User: The target is prophage pi2 protein 40: MEKTIIIDGKQVRLKGTAATVKKYKAQFRRDLFADMFGLGIISPITPQDGSQPTIDLANADLSKVDFEVIYDLVWLYAKTANPEIADPITWLDGFDEFPISEIIPEIMDLIQSTMGAKKK

The starting nanobody is: QVQLVESGGGLVQAGGSLRLSCAASGFDDSGAMIAWFRRAPGKEREFVAAIRWIDDSGFYTDSVKGRFTISRDHAKNTVSLQMNSLRPEDTAVYYCAAILETDEPGIFNLYWGQGTRVTVSA

This is the structural model for those sequences.
Amino acid sequence: MEKTIIIDGKQVRLKGTAATVKKYKAQFRRDLFADMFGLGIISPITPQDGSQPTIDLANADLSKVDFEVIYDLVWLYAKTANPEIADPITWLDGFDEFPISEIIPEIMDLIQSTMGAKKK
Amino acid sequence: QVQLVESGGGLVQAGGSLRLSCAASGFDDSGAMIAWFRRAPGKEREFVAAIRWIDDSGFYTDSVKGRFTISRDHAKNTVSLQMNSLRPEDTAVYYCAAILETDEPGIFNLYWGQGTRVTVSA
Repeated sequence: MEKTIIIDGKQVRLKGTAATVKKYKAQFRRDLFADMFGLGIISPITPQDGSQPTIDLANADLSKVDFEVIYDLVWLYAKTANPEIADPITWLDGFDEFPISEIIPEIMDLIQSTMGAKKK
Repeated sequence: QVQLVESGGGLVQAGGSLRLSCAASGFDDSGAMIAWFRRAPGKEREFVAAIRWIDDSGFYTDSVKGRFTISRDHAKNTVSLQMNSLRPEDTAVYYCAAILETDEPGIFNLYWGQGTRVTVSA
């Protein structure tokens, strides 16, 4: 999956692949699923009426967000789309603002694809 | 219909080992992730480990890395959690869960097993 979003007035190409989770581990030495679940950023929802329990990425608890996880993930998507961008810190220094709360909704479909594996 | 049946819980002394098993059936294996969560007394359910069904990639929360191993037995269609070097703080009910994609972006259906109790005594 590939898309372009606007960050700090700049166009940023983002790409997720089947390798995204392995690339995250190799680059940052952390497990992406563990970062998302272990910090409580996304949590299961169990409805009180007994209907189907779900995980809904749009209901992420932003008070628990480790910004480093989101910065690293967005960089990884950007690096996958454009291998010429710099290392995470140098690339991030190219932005005056990096508004996490505005970026998360823009990348929700990429995050869903990364966490799920529909069709072989 | 999705069915998840946990087994292998019990009482063990600190430093000991247990192996949990989850028999998983009733879903297309291409889009599934099977996870273990746990709930300690007085706490919310927390993530422990997960395995992607398509490639057997395993993932762990920090507090269990190096001690717990998640694996799949393809012949039996079971997911196992090998728990070594157990600590009293690992005491919890452990739940197997299936996390399946839906047609709605960002929404996954979640199926729980009944849970198996693990008690680690000092």

Model: All structures and binding outcomes here are computed predictions, not experimental measurements.

User: The first mutant changes nanobody Ile107 to His and Leu110 to Phe, both in CDR3. Ile107 only grazes the target, while Leu110 rests against target Pro44 and Pro53 through Ile55. This would impair recognition. True?

Model: True, predicted recognition is impaired. No reliable bound structure emerges, so contacts cannot show which substitution is responsible.

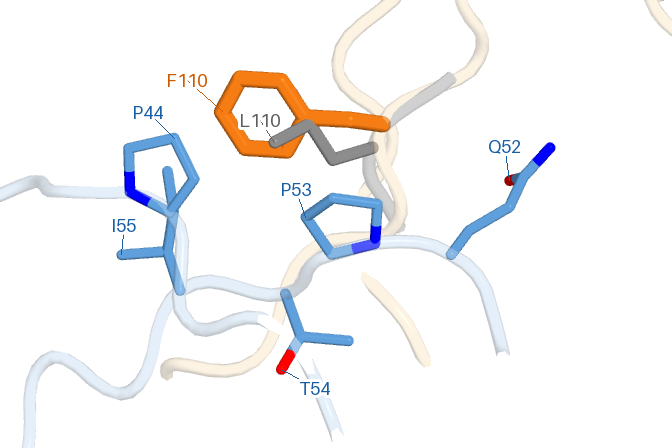
Leu110 to Phe, with the old side chain gray, the new one orange, and target Pro44 and Gln52 through Ile55 blue. Dashes in these pictures mark polar contacts in a single prediction; the discussion ignores those that don't recur across predictions.

User: CDR2 Phe59 touches target Val21, Asp31 and Phe33. Is it true that Phe59 to His leaves binding unaffected?

Model: No, predicted binding rises, and His59 is kept. It stays against target Phe33 and hydrogen-bonds to Asp31, which loses its links to nanobody Tyr60 and Lys65. A polar ring probably suits this acidic neighbor better.

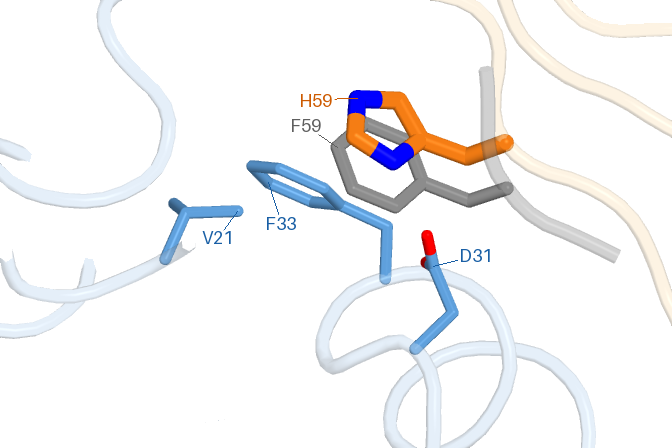
Phe59 to His beside target Val21, Asp31 and Phe33.

User: Next come Ser30 to Ile in CDR1, with Pro105 to Leu and Leu110 to Val in CDR3. Ser30 has no stable contact, Pro105 brushes target Met108 and Gln112, and Leu110 meets target Pro44, Pro53 and Thr54. Is binding up, down or flat?

Model: Up, by prediction, and all three carry forward. Leu105 lies against target Met108 and Asp109. Val110 retains backbone hydrogen bonds to target Gln52 and Pro53 and trades Pro44 for Ile55. Ile30 finds no partner, so the CDR3 changes seem likelier contributors, though neither is isolated.

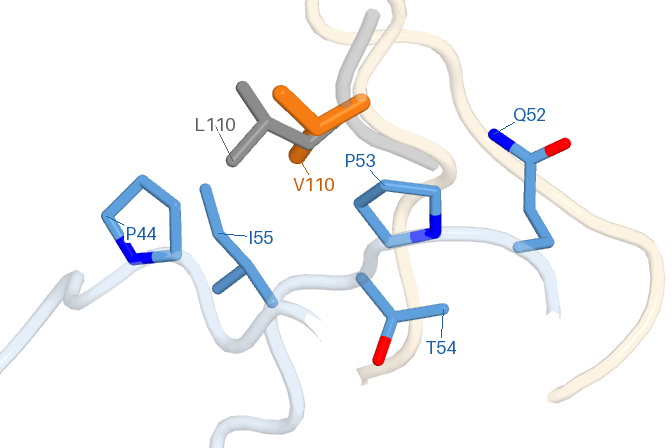
Leu110 to Val beside target Pro44 and Gln52 through Ile55.

User: Ile107 now rests on target Thr54 and Asp56. What happens to binding with Ile107 to Trp?

Model: It is predicted to fall sharply. Trp107 touches the same residues, while nanobody Phe108 loses target Leu57. The large ring may fit poorly along this target strand.

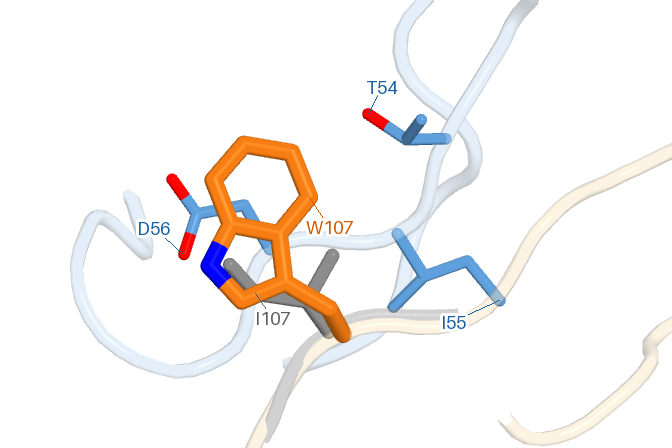
Ile107 to Trp beside target Thr54, Ile55 and Asp56.

User: CDR2 Arg52 contacts target Phe33 and hydrogen-bonds to the backbone of target Thr114. True or false: Arg52 to Phe would outperform the best design so far.

Model: False, it is expected to underperform. Phe52 touches target Phe33 and Met115 but cannot donate that hydrogen bond, which probably matters more than the added nonpolar contact.

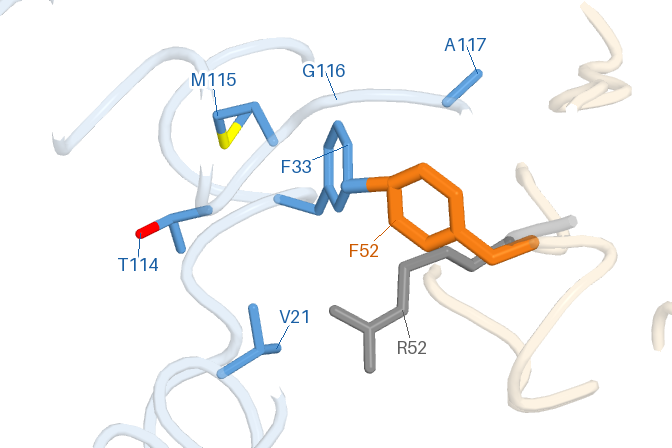
Arg52 to Phe near target Phe33, Thr114 and Met115.

User: Take Ile30 to Ser with Ile107 to Leu. Ile30 lacks a steady partner, and Ile107 touches target Thr54 and Asp56. How does binding compare with the best design so far?

Model: Modelled binding is tighter, and both are kept. Ser30 remains unengaged and Leu107 has the same neighbors, so contacts do not explain the gain. Nanobody Phe108 again loses target Leu57, suggesting that this loss alone does not explain the tryptophan result.

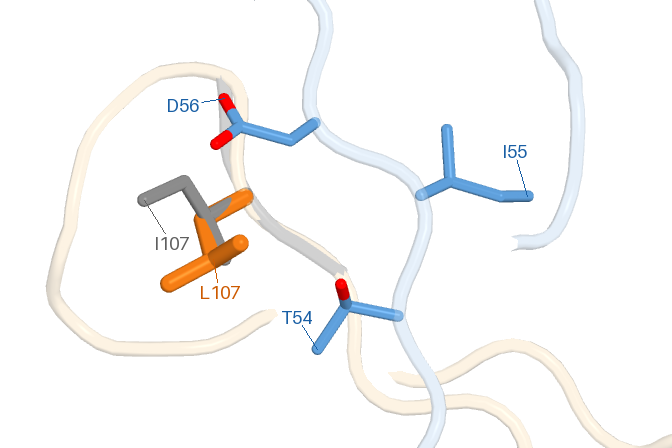
Ile107 to Leu beside target Thr54, Ile55 and Asp56.

User: Consider Ile54 to Tyr in CDR2, with Ile99 to Val and Phe108 to Val in CDR3. Ile54 touches target Gly116, Ile99 meets target Phe37 and Ile55, and Phe108 sits among target Ile55, Gln112 and Met115. This would impair recognition. True?

Model: True, predicted recognition suffers badly, and the complex cannot be placed reliably. Shrinking two hydrophobic side chains around target Ile55 may hollow out the interface, although Tyr54 could also contribute.

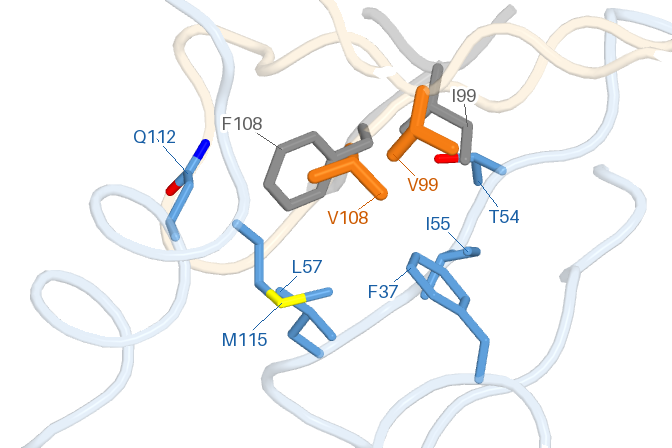
Phe108 to Val and Ile99 to Val near target Phe37, Ile55 and Met115.

User: Another mutant pairs Phe108 to Leu with Val110 to Trp. Phe108 makes a backbone hydrogen bond with target Ile55, as Val110 does with target Gln52 and Pro53. Is binding unaffected?

Model: No, computed binding drops steeply. Those bonds disappear, Leu108 retains only target Met115, and Trp110 lies against target Phe37, Ile42 and Pro44. Nanobody Ile99 and Asn109 also lose contacts, so the pair seems to pull CDR3 off the target strand.

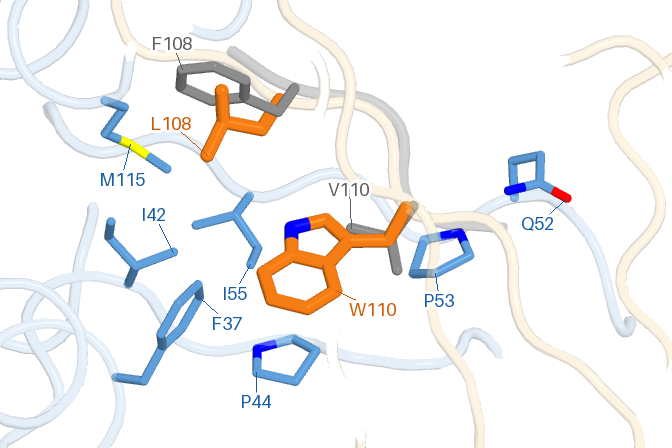
Val110 to Trp and Phe108 to Leu near target Phe37, Pro44, Ile55 and Met115.

User: Now take Trp53 to Glu in CDR2, with Glu101 to Val and Phe108 to Arg in CDR3. Trp53 touches target Lys118, Glu101 meets target Gln112 and Ala117, and Phe108 contacts target Ile55, Gln112 and Met115. Up, down or flat?

Model: Far down in the prediction, with no dependable bound structure. Placing charged arginine among largely nonpolar neighbors is a plausible cost, but the three effects cannot be separated.

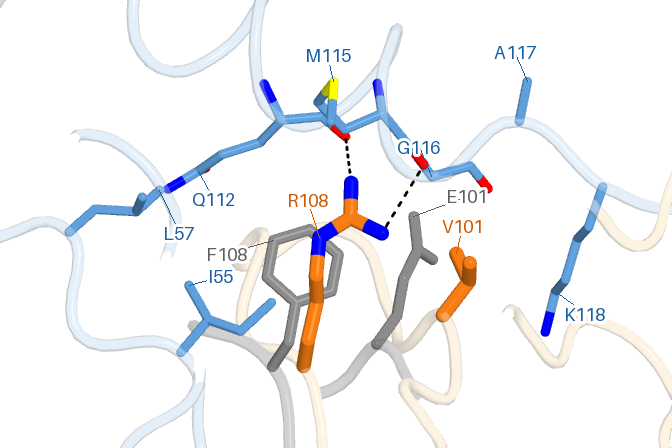
Phe108 to Arg and Glu101 to Val near target Ile55, Met115 and Lys118.

User: CDR1 Ala32 touches target Ala117. What happens with Ala32 to Val?

Model: Binding is expected to go up, and Val32 carries forward. It reaches target Met115 as well, probably filling spare room. Nanobody Glu101 gains a hydrogen bond to the backbone of target Lys118 and Phe108 regains target Leu57, while Arg52 loses target Gly116.

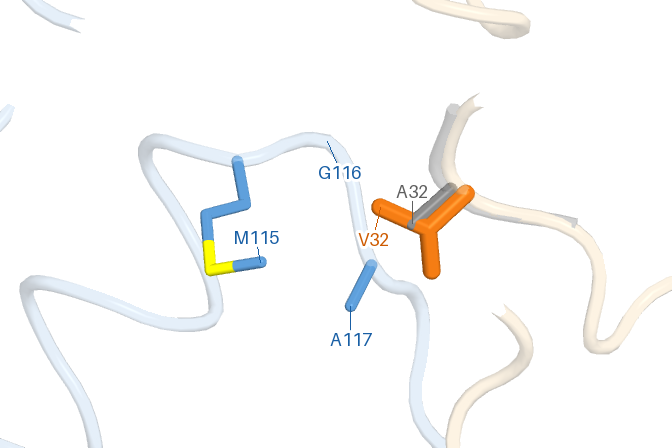
Ala32 to Val beside target Met115, Gly116 and Ala117.

User: Besides making that bond, Glu101 lies against target Ala117 and Lys118. True or false: Glu101 to Ser would outperform the best design so far.

Model: False, they roughly tie in the prediction, so Glu101 stays. Serine loses the bond and only skims target Gln112 and Ala117, suggesting that glutamate's hold on the target's tail adds little.

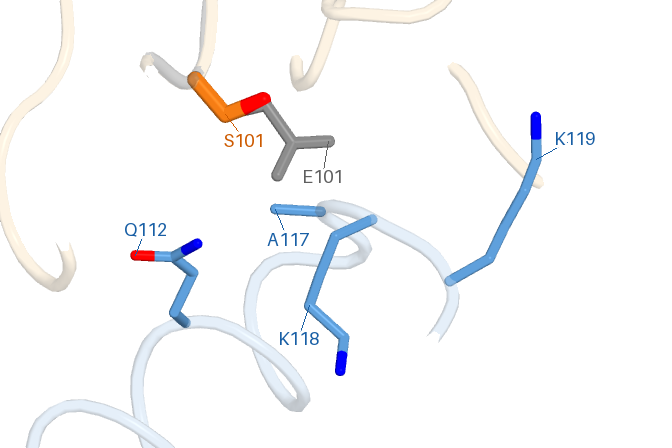
Glu101 to Ser near target Gln112, Ala117 and Lys118.

User: In CDR3, the Gly106 backbone hydrogen-bonds to target Leu57 and Gln112, and Tyr111 touches target Gln52. Describe binding after Gly106 to Leu and Tyr111 to Thr.

Model: Predicted binding about matches the best design so far, and neither is kept. Leu106 preserves both bonds and spreads over target Leu57, Ala58, Met108, Asp109 and Gln112. However, nanobody Leu105 loses its contacts and Thr111 hardly reaches target Gln52, so gains and losses may cancel.

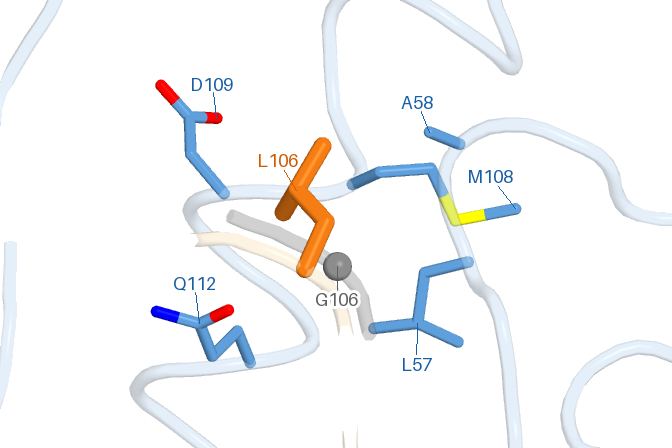
Gly106 to Leu among target Leu57, Ala58, Met108, Asp109 and Gln112.

User: Val32 contacts target Met115 and Ala117. Val32 to Ile would impair recognition. True?

Model: Not true, modelled recognition holds steady, and Val32 stays. Isoleucine adds contact with target Gly116, but valine apparently fills the useful space already.

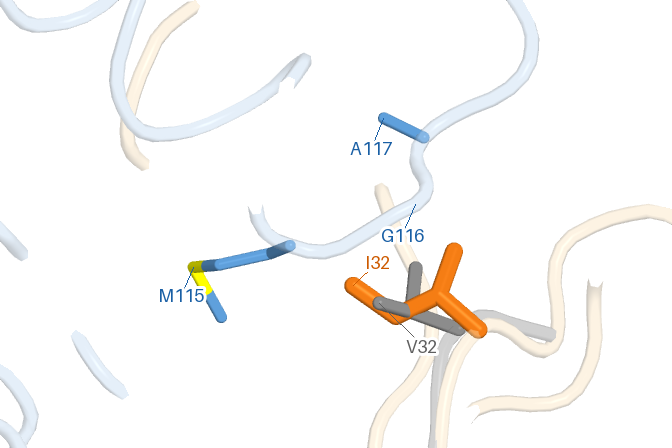
Val32 to Ile beside target Met115, Gly116 and Ala117.

User: Leu105 touches target Met108 and Asp109, and Gly106 bonds to target Leu57 and Gln112. Would Leu105 to Pro with Gly106 to Leu leave binding unaffected?

Model: Yes, predicted binding is essentially unchanged, and neither is adopted. Pro105 only brushes target Gln112, while Leu106 keeps the bonds and takes over target Met108 and Asp109. A leucine at either position seems able to cover this helix patch.

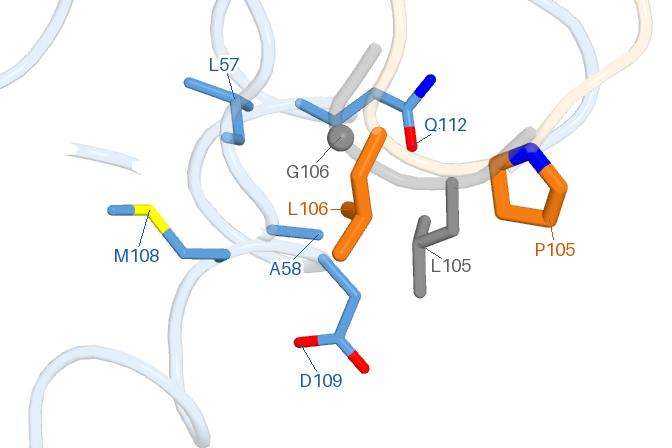
Gly106 to Leu and Leu105 to Pro near target Leu57, Met108, Asp109 and Gln112.

User: Consider His59 to Phe, Leu105 to Pro and Leu107 to Ile. His59 bonds to target Asp31, Leu105 covers target Met108 and Asp109, and Leu107 meets target Thr54 and Asp56. Up, down or flat?

Model: Down, by a large predicted margin. Phe59 reaches target Val21 but loses the hydrogen bond, Pro105 scarcely touches the helix, and Ile107 loses target Thr54. Each reverses all or part of an earlier favorable mutant, so the costs may add up.

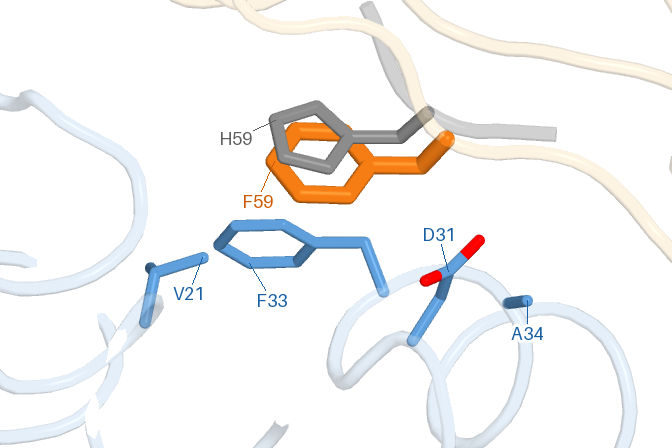
His59 to Phe beside target Val21, Asp31, Phe33 and Ala34.

User: Tyr111 rests against target Gln52. What happens with Tyr111 to Phe?

Model: Binding is expected to stay put, and Tyr111 remains. Phenylalanine makes the same contact, so the hydroxyl appears dispensable.

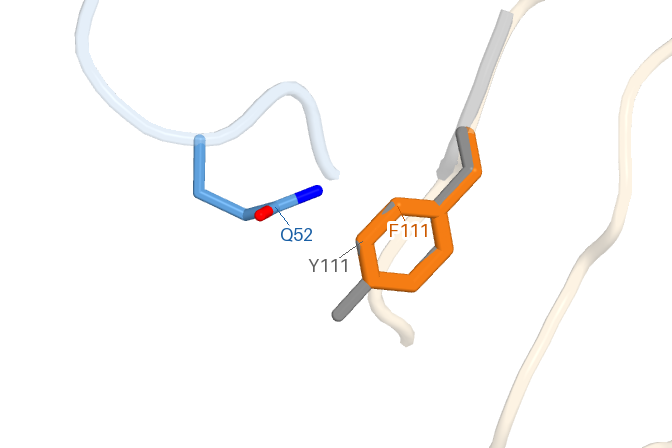
Tyr111 to Phe beside target Gln52.

User: Which design is best overall?

Model: It combines Ala32 to Val, Phe59 to His, Pro105 to Leu, Ile107 to Leu and Leu110 to Val. Its interface is confidently modelled, and its predicted binding is far better than the start's. Its sequence is: QVQLVESGGGLVQAGGSLRLSCAASGFDDSGVMIAWFRRAPGKEREFVAAIRWIDDSGHYTDSVKGRFTISRDHAKNTVSLQMNSLRPEDTAVYYCAAILETDELGLFNVYWGQGTRVTVSA

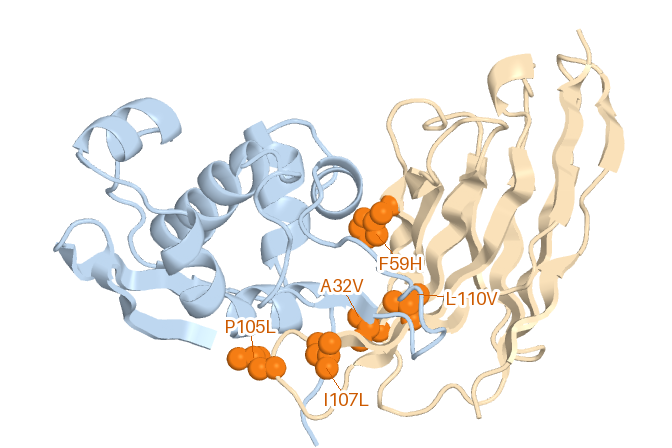
The final complex, with the target pale blue, the nanobody pale orange and side chains that differ from the start as orange spheres.

User: What does this target want from a binder?

Model: The predictions favor a CDR3 whose backbone at positions 106, 108 and 110 pairs with target Leu57, Ile55 and Pro53. They prefer leucine at 107, phenylalanine at 108, compact valine at 110 and a leucine at 105 or 106 against the target helix, though these preferences come from combined substitutions.

Elsewhere they favor hydrogen bond donors, with His59 facing target Asp31 and Arg52 facing the backbone of target Thr114, plus valine or isoleucine at 32 against target Met115. Nanobody Met33, Phe37, Phe47 and Ile99 form a hydrophobic surface around the target's own Phe37, while nanobody positions 101 and 111 tolerate some change.

In the nanobody, the predictions argue against tryptophan at 107, phenylalanine at 52 or 59, and combinations that shrink or charge position 108 or put an aromatic ring at 110.